# Minibinder design against a PadR domain protein

The target is Transcription regulator PadR N-terminal domain-containing protein.

Target sequence: MIRDIFLGFIRVHLLYHASKEAIFGLDMIRELERHGYQLSPGTLYPILHKLESEGYLTSEKRVFSGKVRKYYRTSDSGNEALKMATIQVVELIREIGIN

Starting binder sequence: MYKKIAEELVKFAKRAYEEGGKLPSGALWFFMDATASVKDLEKFKKKLIEAFRKENGVEELKAYIEAIKNHPELSKEEAAGPLALLEEVLKELQ

All structures and binding effects described here are computed predictions, not measurements.

## Helices 1 and 2 and their surroundings

The first mutant combines Ile5Tyr, Gly26Asp and Ala36Gln. In the starting binder, Ile5 has no stable target contact, Gly26 grazes target Tyr45, Pro46 and His49, and Ala36 rests on target Lys67 and Arg69. The mutant is predicted to be better able to bind, and becomes the parent.

Tyr5 reaches target Leu26 and Pro41, and Asp26 sits against the residues glycine only grazed. Gln36 keeps a backbone hydrogen bond to target Lys67 and adds a bond to the backbone of target Val68. Binder Ser25 shifts its hydrogen bond from target His49 to Lys70, and binder Trp29 leaves target Tyr45. The larger side chains probably fill gaps, though their contributions cannot be separated.

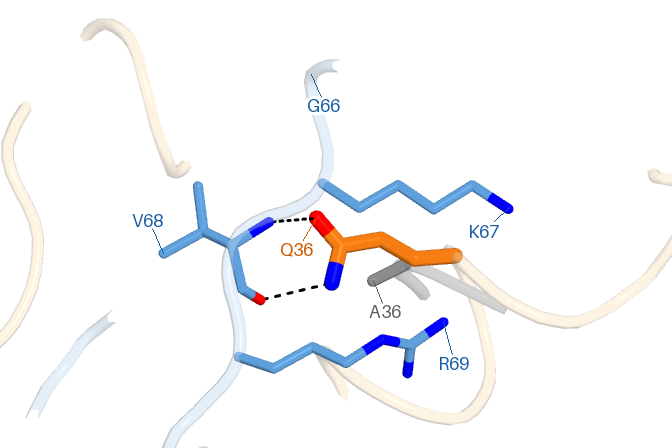
Ala36Gln beside target Lys67, Val68 and Arg69, with the old side chain gray, the new one orange and target residues blue. These views use one predicted model apiece and draw its polar contacts as dashes; the text follows the consensus of the predictions, so the two can differ.

Lys22Gly, in a loop, and Lys45Ala, in helix 3, replace lysines with no lasting target contact. Predicted affinity turns out higher, and this mutant becomes the parent. Neither new residue engages the target, so contacts do not explain the gain. Shedding positive charge may suit a site rich in lysine and arginine.

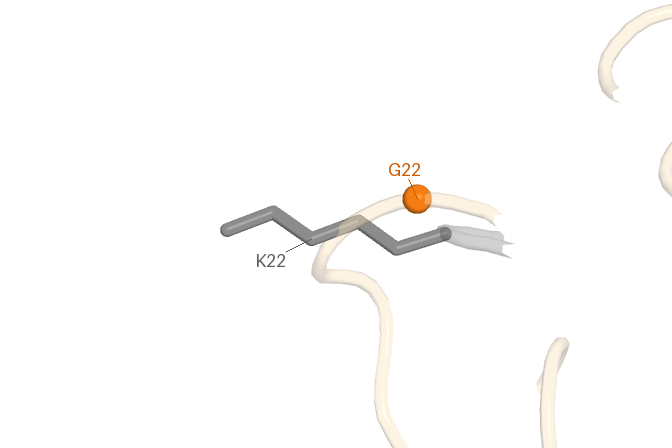
Lys22Gly, with no target residue close enough to show.

Gln36Ala, Ser37Thr and Gly81Leu come next. Gln36 bonds to target Lys67 and Val68, Ser37 bonds to target Arg69, and Gly81 has no stable partner. In the model, the changes seem to do little overall, and the parent stays. Ala36 loses the glutamine's bonds but makes a backbone bond to target Arg69. Thr37 keeps the serine's bond and reaches target Leu26, while Leu81 meets target Lys67. These gains may offset the losses, which include binder Asp33's salt bridge to target Arg69.

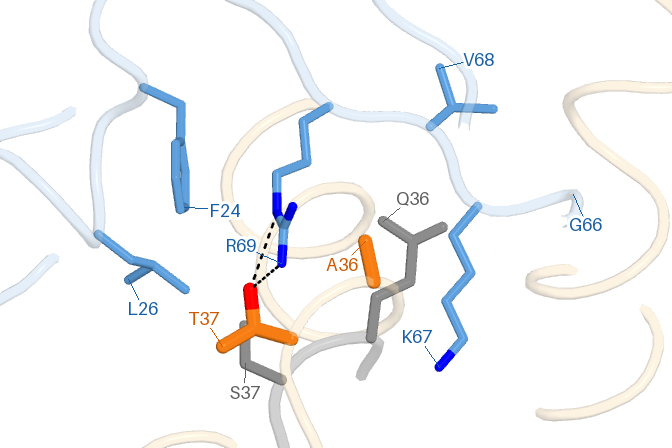
Gln36Ala and Ser37Thr near target Leu26, Lys67, Val68 and Arg69.

Thr35Phe, Ser37Thr and Ala63Phe alter residues of which only Ser37 engages the target, at Arg69. With these included, the binder is expected to track the parent closely, and they are not kept. Thr37 preserves the hydrogen bond, suggesting that either hydroxyl side chain serves, and neither phenylalanine finds a target partner.

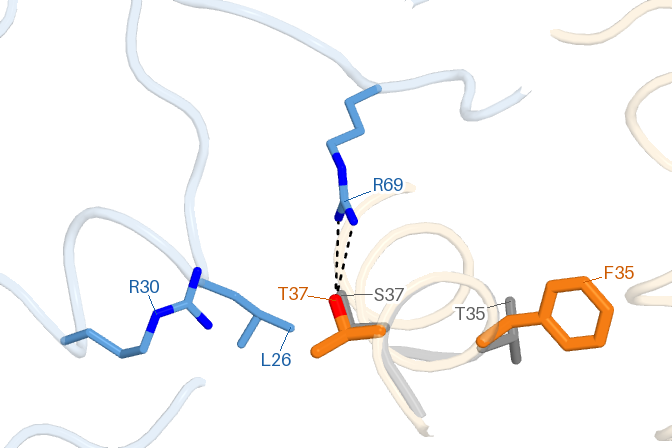
Ser37Thr and Thr35Phe with target Leu26, Arg30 and Arg69.

Thr35Phe is then paired with Leu41Asp, at positions without steady target contacts. The model expects binding to fall, so the parent stands. The new residues also stay off the target. Since Thr35Phe was tolerated in the previous combination, the likelier cause is a charge replacing a hydrophobic leucine, perhaps unsettling helix 3.

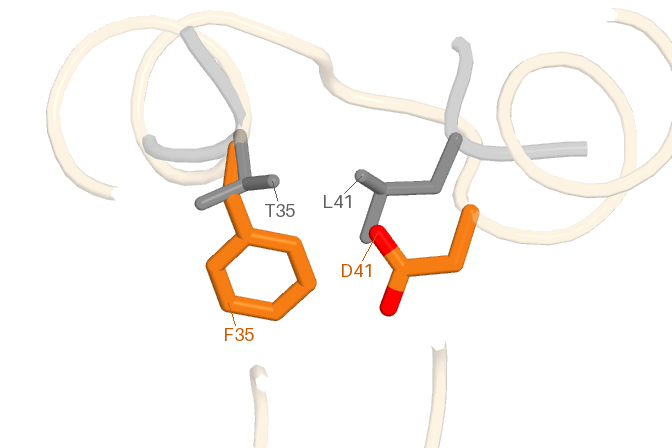
Thr35Phe and Leu41Asp, with no target residue within drawing range.

## Around target Pro41 and Gly42

The next mutant carries Phe12Ala, Asp26Ser and Met32Ile. Phe12 covers target Pro41 and Gly42, Asp26 meets target Tyr45, Pro46 and His49, and Met32 brushes target Val68. The changes sharply lower predicted affinity and are dropped. Ala12 loses contact, Ser26 no longer reaches target His49, and Ile32 remains marginal. Binder Glu8 also loses its hydrogen bond to the backbone of target Gly42. The smaller residues probably leave this helical surface poorly covered.

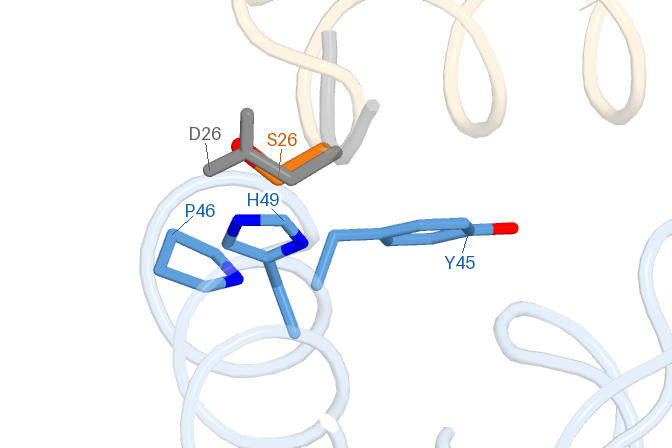
Asp26Ser beside target Tyr45, Pro46 and His49.

Glu8Asn, Phe12Ala and Leu74Thr follow. Glu8 and Phe12 both engage target Pro41 and Gly42, while Leu74 skims target Lys61 and Val68. This mutant is predicted to be far less able to bind, and is set aside. Asn8 makes only glancing contact, Ala12 none that lasts, and Thr74 just grazes target Lys61. Both mutants containing Phe12Ala fare badly, suggesting that a flat ring suits the surface exposed at the target's glycine, although neither isolates that change.

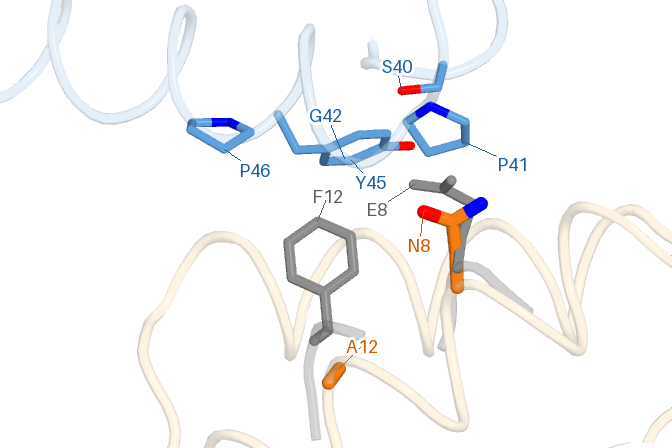
Glu8Asn and Phe12Ala near target Ser40, Pro41, Gly42 and Tyr45.

## The target's strands and neighboring helices

Tyr64Leu is combined with Glu78Asp. Tyr64 has no steady target contact, while Glu78 lies against target Lys61 and Val68, forming a salt bridge with the lysine. Computed affinity turns out much lower, and the parent is retained. Asp78 keeps the bridge and the valine contact but packs less against the lysine, and Leu64 stays off the target. So modest a difference hardly explains the drop; Tyr64 may support the binder's fold.

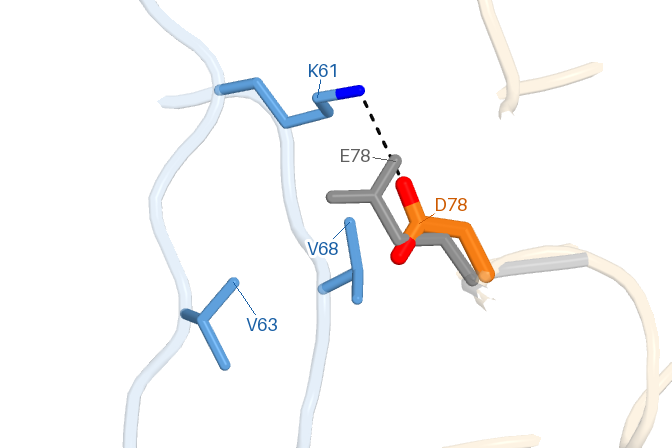
Glu78Asp beside target Lys61, Val63 and Val68.

Phe12Leu, Asp26Leu and Glu78Leu replace the ring on target Pro41 and Gly42, the acid by target Tyr45, Pro46 and His49, and the salt bridge partner of target Lys61. The changes seem to hurt predicted binding greatly and are discarded. The model cannot place this binder reliably, so its contacts are unknown. Losing two acids beside a basic site is one plausible cause.

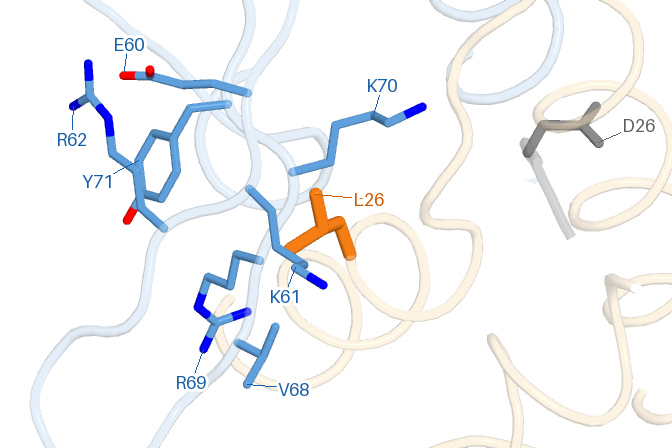
Asp26Leu, overlaid on the parent's pose, with target residues including Lys61, Val68, Arg69 and Lys70.

Another mutant has Tyr5Phe, Met32Arg and Gln36Leu. Tyr5 touches target Leu26 and Pro41, Met32 brushes target Val68, and Gln36 bonds to target Lys67 and Val68. The binder is expected to fall far short of the parent, which stays. No dependable pose emerges. Arg32 may be repelled by the basic strands, and leucine's side chain cannot hydrogen bond as glutamine's can.

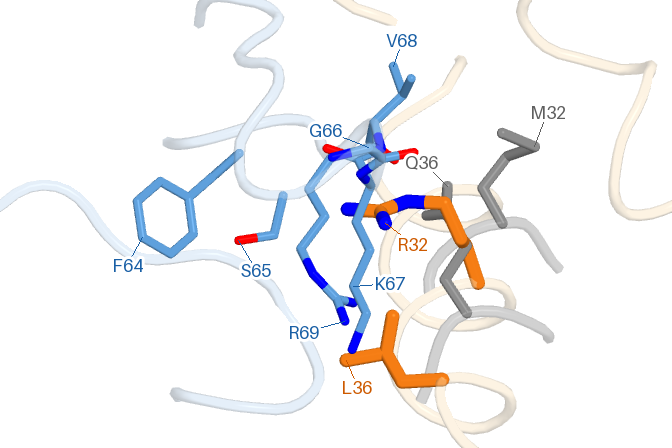
Gln36Leu and Met32Arg, overlaid on the parent's pose, near target Lys67, Val68 and Arg69.

Trp29Glu comes with Gln36Ile. Trp29 spans target Lys61, Val68, Arg69 and Lys70, while Gln36 holds target Lys67 and Val68. The model expects binding to fall steeply, and neither change is kept. The binder's placement is uncertain. Glutamate's complementary charge probably cannot replace a broad ring lying across these side chains, though losing the glutamine may also matter.

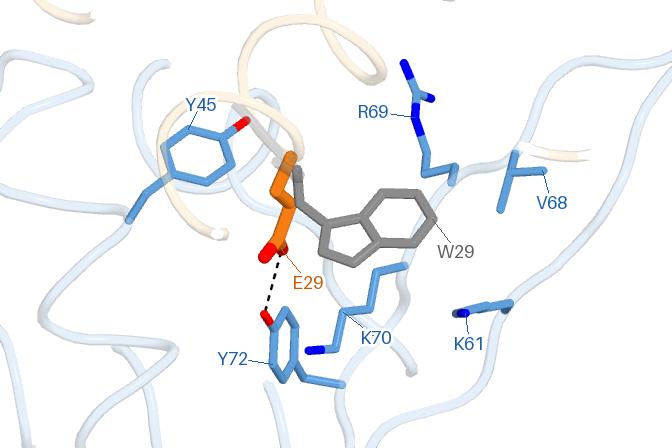
Trp29Glu among target Tyr45, Lys61, Val68, Arg69 and Lys70.

Tyr5Ser, Gln36Ala and Glu87Lys alter the ring on target Leu26 and Pro41, the amide at target Lys67 and Val68, and an acid with no steady partner. The mutant is predicted to be much less able to bind, leaving the parent in place. Ser5 and Lys87 make no lasting contact, Ala36 touches target Lys67 and Arg69 without hydrogen bonds, and binder Glu8 loses its bond to target Gly42. Gln36Ala was tolerated in an earlier combination, so suspicion falls more on the missing ring or the added positive charge.

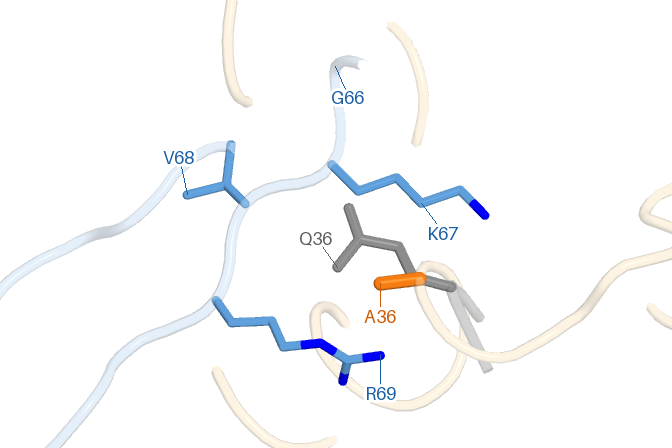
Gln36Ala beside target Gly66, Lys67, Val68 and Arg69.

In helix 5, Glu78Asp shortens the acid on target Lys61 and Val68, and Gly81Leu enlarges a residue without stable target contact. Modelled affinity turns out lower, so the parent remains. Asp78 again keeps the salt bridge but loses packing against the lysine, and Leu81 finds no partner this time. Both Glu78Asp mutants lose ground, hinting that glutamate's reach matters as well as its charge.

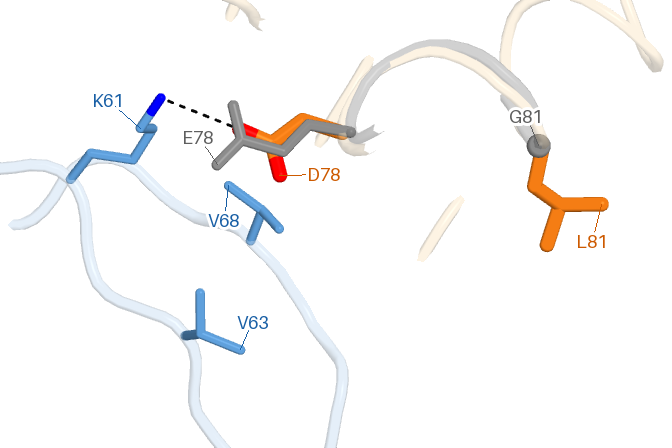
Glu78Asp and Gly81Leu near target Lys61, Val63 and Val68.

## The middle of helix 2

Glu8Lys and Asp33Lys reverse two charges. Glu8 bonds to the backbone of target Gly42. Asp33 touches target Leu26, hydrogen bonds to target Tyr45 and forms a salt bridge with target Arg69. The changes seem to hurt badly in the model and are not carried forward. No reliable pose is found, but Lys33 would presumably repel the arginine that aspartate attracts.

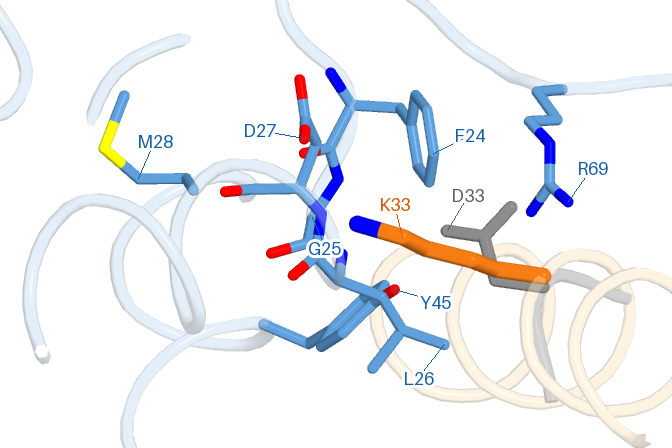
Asp33Lys, overlaid on the parent's pose, near target Phe24, Leu26, Tyr45 and Arg69.

Trp29Phe and Leu74Phe both face the strands, where Trp29 covers target Lys61, Val68, Arg69 and Lys70, and Leu74 skims the first two. This binder is expected to underperform the parent by a wide margin, and is dropped. Phe29 retains only target Lys70, while Phe74 settles against target Val68. The smaller ring at position 29 apparently cannot span the surface that tryptophan does.

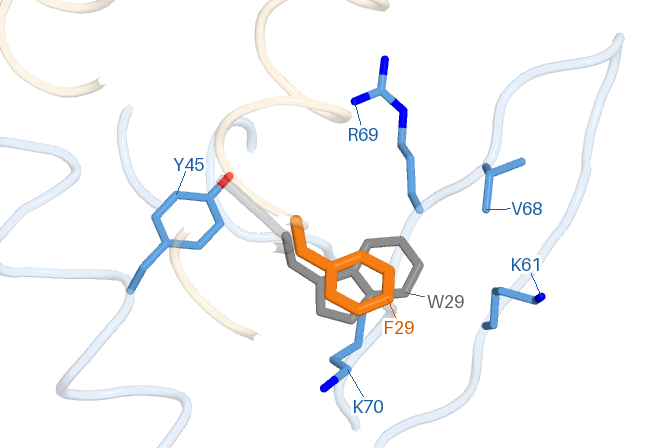
Trp29Phe with target Tyr45, Lys61, Val68, Arg69 and Lys70.

Tyr5Leu, Asp26Trp and Phe30Ile face the target's helices. Tyr5 and Phe30 share target Leu26 and Pro41, Phe30 also meets target Tyr45, and Asp26 lies against target Tyr45, Pro46 and His49. The model expects binding to fall sharply, and the parent is kept. Leu5 only grazes its partners, Ile30 loses target Leu26, and Trp26 touches the same residues as aspartate. Binder Phe12, Ser25 and Trp29 each lose a contact, despite some gains nearby, suggesting that the redistributed bulk changes how the binder sits.

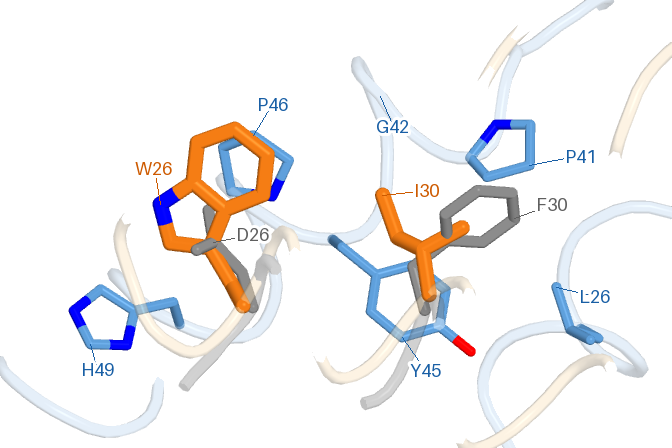
Asp26Trp and Phe30Ile near target Leu26, Pro41, Tyr45, Pro46 and His49.

## The whole interface

The best design is the second mutant, carrying Ile5Tyr, Lys22Gly, Gly26Asp, Ala36Gln and Lys45Ala. It is predicted to bind far better than the start, with a confidently modelled interface.

Final binder sequence: MYKKYAEELVKFAKRAYEEGGGLPSDALWFFMDATQSVKDLEKFAKKLIEAFRKENGVEELKAYIEAIKNHPELSKEEAAGPLALLEEVLKELQ

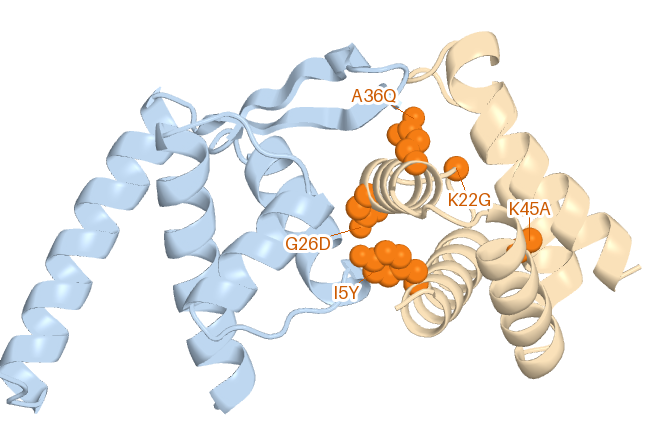
The final complex, with the target pale blue, the binder pale orange and side chains that differ from the start as orange spheres.

The predictions favor aromatic binder residues on both parts of the site: Tyr5, Phe12 and Phe30 around target Pro41, and Trp29 across the strands. They also favor acids, with Glu8 at target Gly42, Asp26 by target His49, Asp33 at target Tyr45 and Arg69, and Glu78 at target Lys61. Binder Glu73, never varied, adds a salt bridge to target Lys70. Glutamine suits binder position 36, though alanine can be tolerated, and position 37 accepts serine or threonine.

Because changes always come in groups, these individual preferences are inferences. Taken together, the predictions argue against shrinking the interface rings, shortening or removing the acids, adding positive charge, or disturbing binder Leu41 and Tyr64, which may support the fold.